Side-chain swaps in a minibinder against a phage gp6-like head-tail connector protein

The target, a gp6-like connector from Burkholderiaceae or possibly one domain of it, had this sequence: MQLFVTVPPSTEAISLEEAKLHLRVDGADDDDEISGFIVAARETAEKELQRPLLLQTCESRGDTFPCGKLRLWKDVTEVTSVAYQDDTGALATLAADQYRLMSGAFLMPVSTWPRGTDVVVTFKCGAFDVSNMPKSIIVWMKIQIGGLYENREASTTNQRFQTPGRFIEGLIERYASPEL

The starting binder, 72 residues long, was: SSAAERLVLRMLENSSSKEARVAVLRLFLRYARREGYPPADVEIIEQALASVEAGEPDRLLNRLIRWLRRRQ

The predicted pose of the binder on its target:
């Protein structure tokens, strides 16, 4: 099963105005670039933590159903649909009472998975929202945004903004998804 | 390797959206030009940026990422 983000978060945990305040930027000339840095910081945090930080819609896609557990991702809150091509090649959807979401991470069939191809599971996931995002993750993302912005403007000799890597990694490591 | 290259590498390795990649690549291009990188190295960055902006497969982006990794 292969994972795709189909609808990204509708808002970021750090607003453009919050980022500009952190960067001490006035005016709008850099708004698009700073918005891109906000997205980059969040996507990097999600990869480092191996989990979705904010509500988003994903698809788990596979050629066939697995023999047992169907892996989704992490922090799954809702399964929207399970779609596949049946033995006749027709598009089919599996009824919601034929599977169960387990541990916010995978589906189990009530009985067995049907025979089918081009399996697409659509689901929603997210560990936090804008109101409850841990402040250490916010600080970590702001450090990344600041580093990106400073490297845009400053020379390589501006070493006062470098924080030791172990300190920065320690800001978020406790929020990493439990291993398998 | 510079702190800028390490940060750019980390962001490019972990970002999947076009918006994030374009922002980071534009940053890196401005940085490389300011720091006087050789024209051949600047061209690697320019080609990756143009490829991402055009929505092409990640071949040129992955080449830049491998180039950055070797510099670490």
């Amino acid at each position: 099963m292969q994972l795709f983000v189909t609808v990204p978060p509708s808002t970021e945990a750090i607003s453009l105005e919050e980022a500009k305040l952190h960067l001490r930027v006035d005016g709008a000339d850099d708004d698009d670039e700073i918005s891109g840095f906000i997205v980059a910081a969040r996507e990097t945090a999600e990869k480092e933590l191996q989990r979705p930080l904010l509500l988003q819609t994903c698809e788990s896609r596979g050629d066939t159903f697995p023999c047992g557990k169907l892996r989704l991702w992490k922090d799954v809150t809702e399964v929207t649909s399970v779609a596949y091509q049946d033995d006749t090649g027709a598009l089919a959807t599996l009824a919601a009472d034929q599977y169960r979401l387990m541990s916010g991470a995978f589906l189990m069939p009530v009985s067995t998975w049907p025979r089918g191809t081009d399996v697409v599971v659509t689901f929603k996931c997210g560990a936090f929202d804008v109101s409850n995002m841990p402040k250490s993750i916010i600080v970590w993302m702001k450090i990344q945004i600041g580093g990106l912005y400073e490297n845009r403007e400053a020379s390589t000799t501006n070493q006062r903004f470098q924080t030791p890597g172990r300190f920065i990694e320690g800001l978020i490591e406790r929020y990493a998804s439990p291993e398998l | 390797s510079s702190a800028a290259e390490r940060l750019v590498l980390r962001m490019l390795e972990n970002s999947s959206s076009k918006e994030a990649r374009v922002a980071v690549l534009r940053l890196f291009l401005r940085y490389a030009r300011r720091e006087g990188y050789p024209p051949a190295d600047v061209e690697i960055i320019e080609q990756a940026l143009a490829s991402v902006e055009a929505g092409e497969p990640d071949r040129l982006l992955n080449r830049l990422i491998r180039w950055l990794r070797r510099r670490q």

The site was mainly helical, spanning target residues Glu33 to Glu48 and Gln144 to Ala154, and the binder met it with two helices and their connecting loop. All structures and outcomes were computed, not measured. Each candidate was built on and compared with the template, the best design so far.

The first candidate carried Glu19Leu, in the binder's second helix, where glutamate had rested against target Gly36. It showed a loss of predicted affinity. Leucine touched target Ser35 and Gly36, but contacts shifted elsewhere, including the loss of binder Ala4 against target Asn151, leaving the cause unclear.

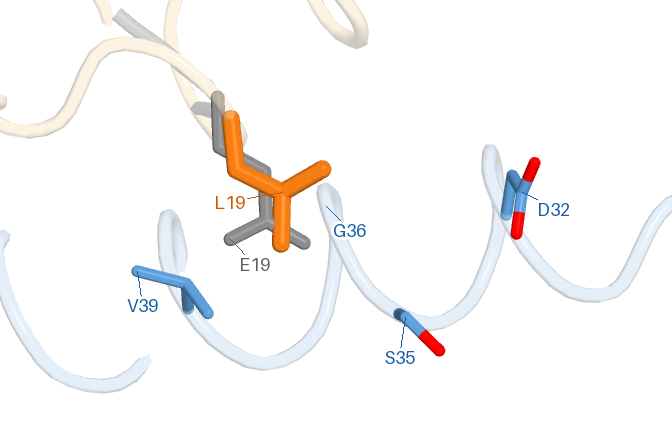
Glu19Leu near target Ser35 and Gly36, with the old side chain gray, the new one orange and target residues blue. Throughout, dashed lines are the polar contacts of just the one model drawn; some don't hold up in repeat predictions, and the text doesn't count them.

Asn14Ile+Arg26Tyr replaced a first-helix asparagine lying against target Thr44 and Lys47, and a second-helix arginine that grazed target Glu33. Predicted affinity decreased sharply. No reliable pose emerged, and neither swap could be blamed individually.

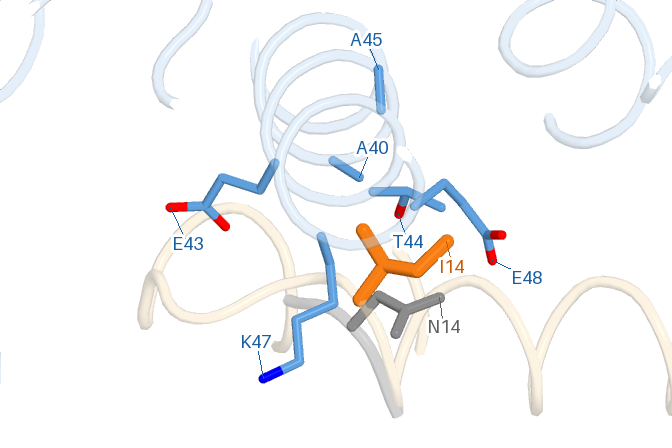
Asn14Ile, laid onto the template's pose, near target Thr44, Lys47 and Glu48.

Ser17Lys altered a loop serine that hydrogen-bonded to target Glu43 through both backbone and side chain. The binder became much weaker in the prediction and could not be placed with confidence. Although lysine complements glutamate in charge, it probably could not reproduce the hydroxyl's short-range bond.

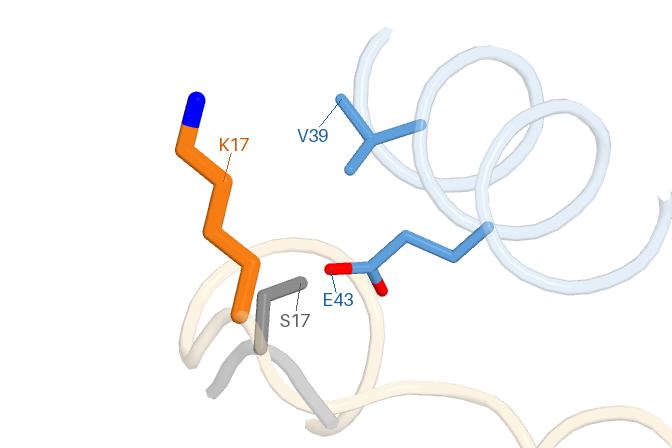
Ser17Lys near target Val39 and Glu43.

Asn14Tyr changed only the asparagine beside target Thr44 and Lys47. It yielded a binder predicted to be about equivalent to the template, which was retained. Tyrosine kept those contacts and hydrogen-bonded to target Glu48, so a large ring fitted here without evident benefit.

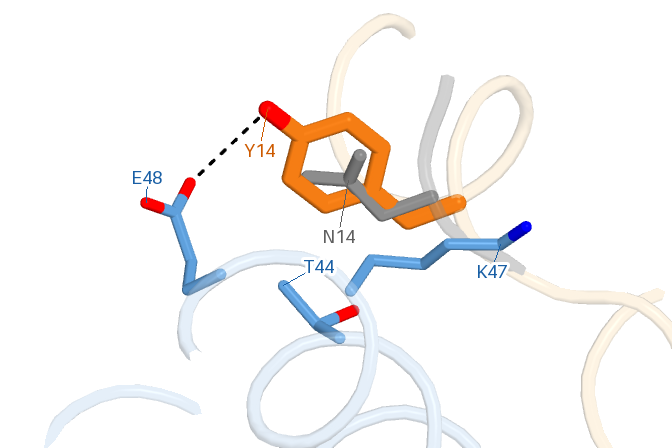
Asn14Tyr near target Thr44, Lys47 and Glu48.

Leu7Val+Ala20Ser changed a first-helix leucine against target Gly147 and Leu148, and a second-helix alanine against target Val39 and Ala40. Predicted binding dropped steeply, with no dependable pose. Shortening the leucine or putting a hydroxyl into a nonpolar contact could each have been responsible.

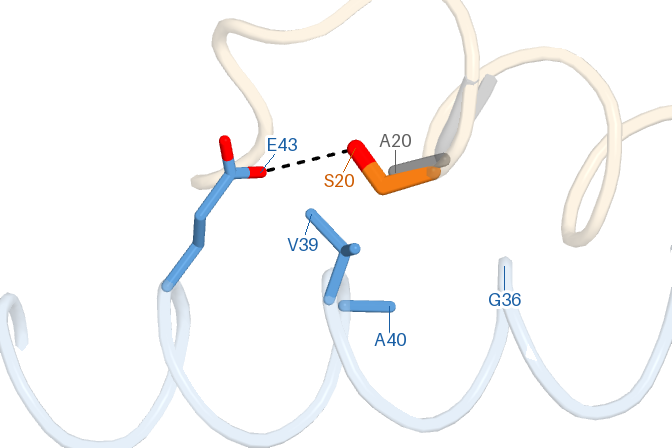
Ala20Ser near target Val39 and Ala40.

Ala23Met enlarged a second-helix residue that sat against target Gly36 and Phe37. This candidate showed a large loss of predicted affinity. Its placement was uncertain, plausibly because the helices approached too closely to admit methionine.

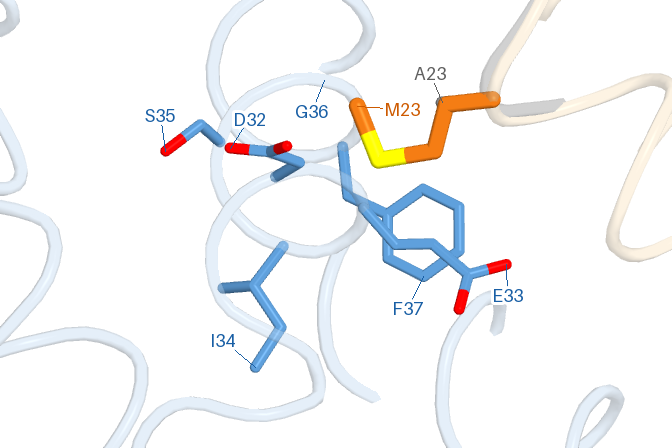
Ala23Met, laid onto the template's pose, near target Gly36 and Phe37.

Ser15Ile replaced a loop serine that only brushed target Ala40, Glu43 and Thr44. Predicted affinity increased, and this candidate became the template. Isoleucine packed against target Ala40 and Glu43, probably filling space that serine had left open.

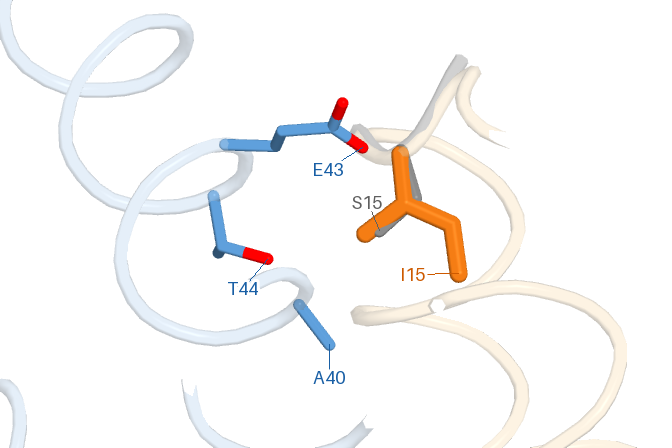
Ser15Ile near target Ala40, Glu43 and Thr44.

Ser16Tyr+Glu19Leu changed a loop serine whose backbone bonded to target Glu43, along with the glutamate on target Gly36. The binder became tighter in the prediction, and both swaps were carried forward. Tyrosine kept the backbone bond and added packing against target Val5 and Glu43, while leucine stayed on Gly36. Glu19Leu alone had fared worse, which pointed toward the ring, but that was on an earlier template and Ser16Tyr was never isolated.

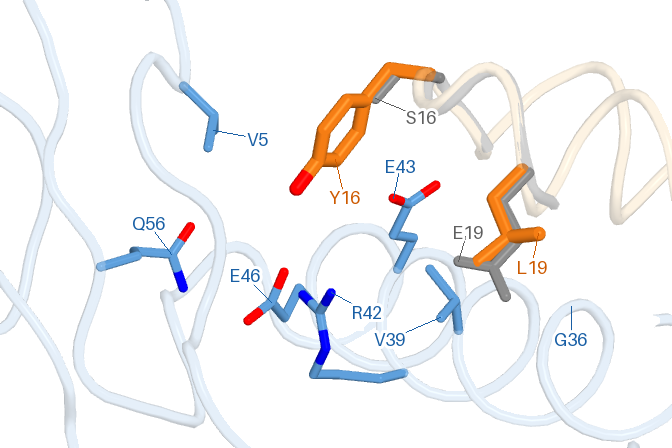
Ser16Tyr+Glu19Leu near target Val5, Gly36 and Glu43.

Tyr16Ser+Leu19Ala trimmed the side chains covering target Val5, Glu43 and Gly36. It yielded a looser predicted binder. Serine retained only the backbone bond and alanine scarcely reached Gly36, suggesting that packing at one or both positions mattered.

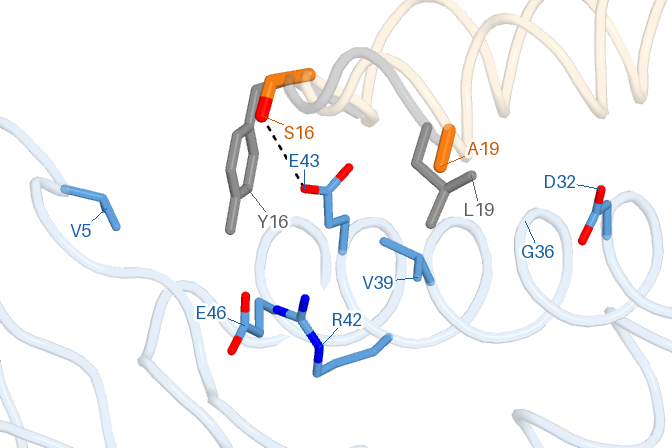
Tyr16Ser+Leu19Ala near target Val5, Gly36 and Glu43.

Val24Arg replaced a second-helix valine in light contact with target Phe37, Ala40 and Leu148. Predicted binding fell greatly. No trustworthy pose was found, and this nonpolar patch probably could not accommodate a long, charged side chain.

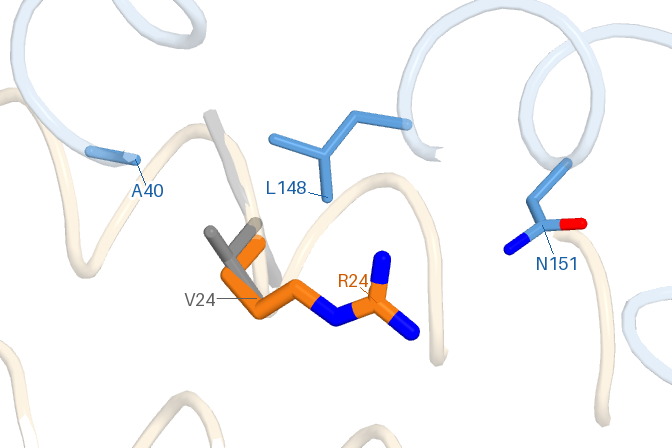
Val24Arg near target Ala40, Leu148 and Asn151.

Arg26Glu+Arg34Met removed two second-helix arginines. The first had no stable target contact in this template, while the second bonded to the backbone of target Asn151 and lay against Ala154. The candidate showed reduced predicted affinity. Glu26 made no lasting contact and Met34 only skimmed target Arg152 and Ser155. The lost hydrogen bond was a plausible cause, although the added negative charge near an acidic surface might also have contributed.

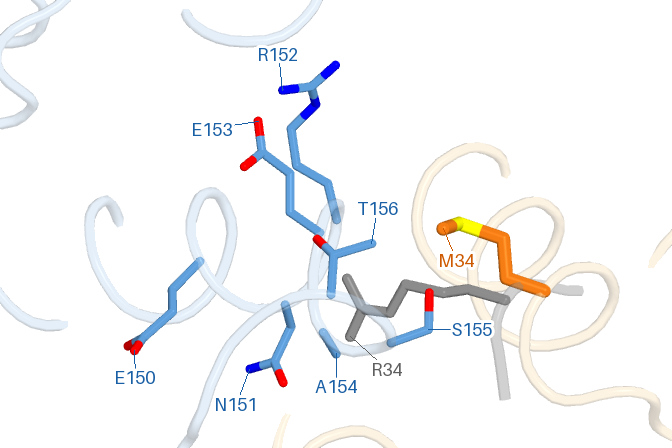
Arg34Met near target Asn151, Arg152, Ala154 and Ser155.

Ala3Leu enlarged a first-helix residue with no consistent target contact. Predicted affinity was essentially maintained, and the template stood. Leucine just reached target Gln162, apparently too lightly to matter.

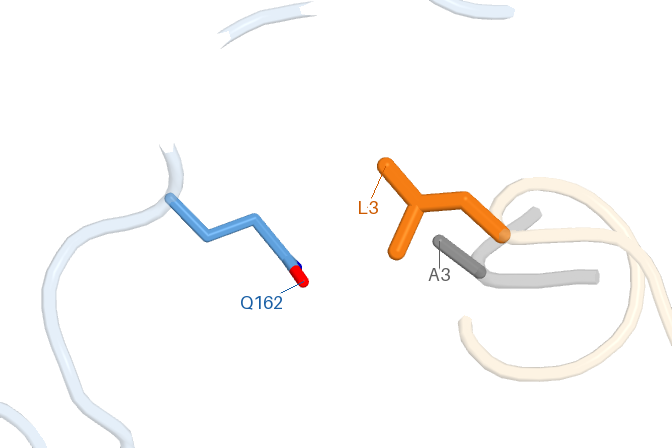
Ala3Leu near target Gln162.

Met11His replaced a first-helix methionine nestled among target Ala40, Thr44, Gln144 and Leu148. The binder became tighter in the prediction, and the swap entered the template. Histidine packed against the last three and hydrogen-bonded to Thr44 and Gln144. Its ring probably satisfied polar groups that methionine had merely covered.

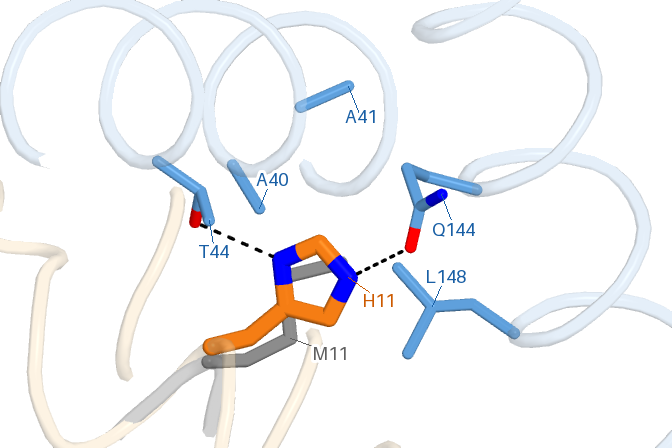
Met11His near target Thr44, Gln144 and Leu148.

Arg10Asp+Ile15Ser changed a first-helix arginine salt-bridged to target Glu48 and Glu169, and the isoleucine on target Ala40 and Glu43. It yielded a far looser predicted binder. Aspartate placed a negative charge near Glu48, and serine again made only glancing contact. Both probably cost something, since serine had already ranked below isoleucine, but the share of the charge reversal was not established.

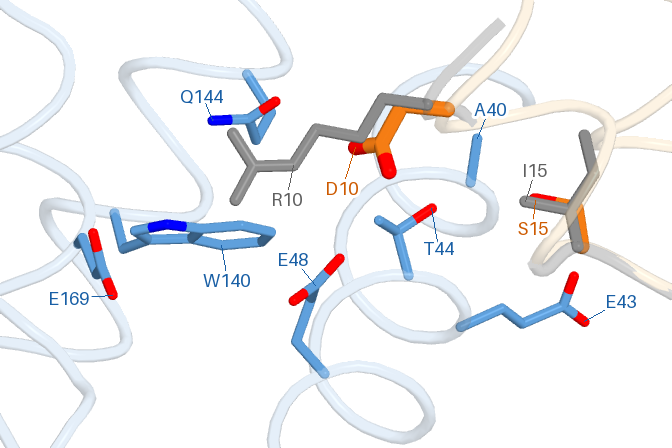
Arg10Asp+Ile15Ser near target Ala40, Glu43, Glu48 and Glu169.

Glu35Asp shortened a second-helix residue that had no persistent contact with the target. Predicted binding stayed roughly level, and the swap was not adopted. Aspartate likewise stayed out of the interface, and binder Ala4 lost its contact with target Asn151 at no apparent cost.

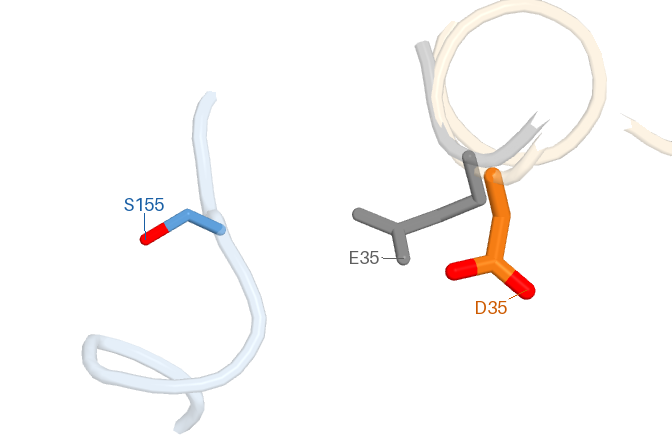
Glu35Asp near target Ser155.

The best design carried Met11His+Ser15Ile+Ser16Tyr+Glu19Leu and was predicted to bind far better than the start, with a confidently modelled interface. Its sequence was: SSAAERLVLRHLENIYSKLARVAVLRLFLRYARREGYPPADVEIIEQALASVEAGEPDRLLNRLIRWLRRRQ

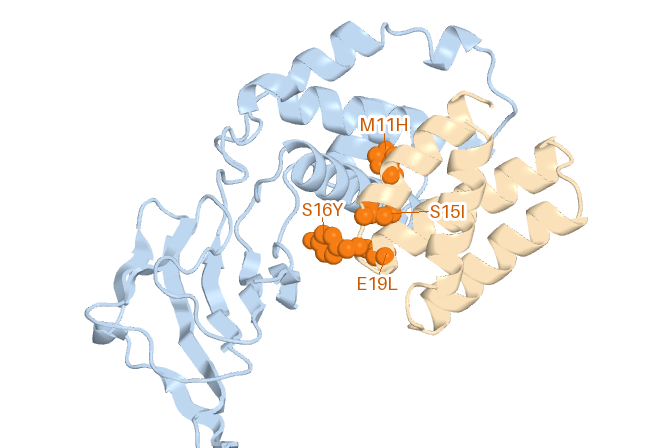
The final complex, with the target pale blue, the binder pale orange and side chains that differ from the start as orange spheres.

Overall, the predictions favored a binder loop fitted closely around target Glu43, with a branched nonpolar residue at position 15, a small hydrogen-bonding serine at 17 and probably an aromatic ring at 16 reaching target Val5. At binder position 11 they favored histidine, which could both pack and bond with target Thr44 and Gln144. Alanine at 23 and valine at 24 suited the surface around target Phe37, where longer replacements were strongly disfavored.

Paired swaps gave less certain support for keeping binder Leu7 against target Leu148, Ala20 against Val39 and Ala40, Arg10 facing Glu48 and Glu169, and Arg34 at the Asn151 backbone. Binder Leu27 and Arg30 also contacted the target but were never varied, and the swaps at positions 3 and 35 made little difference. The predictions argued against crowding the close helical contact, placing charge in the nonpolar patch, giving up the hydroxyl of binder Ser17 and, probably, facing the target's glutamates with an acidic side chain.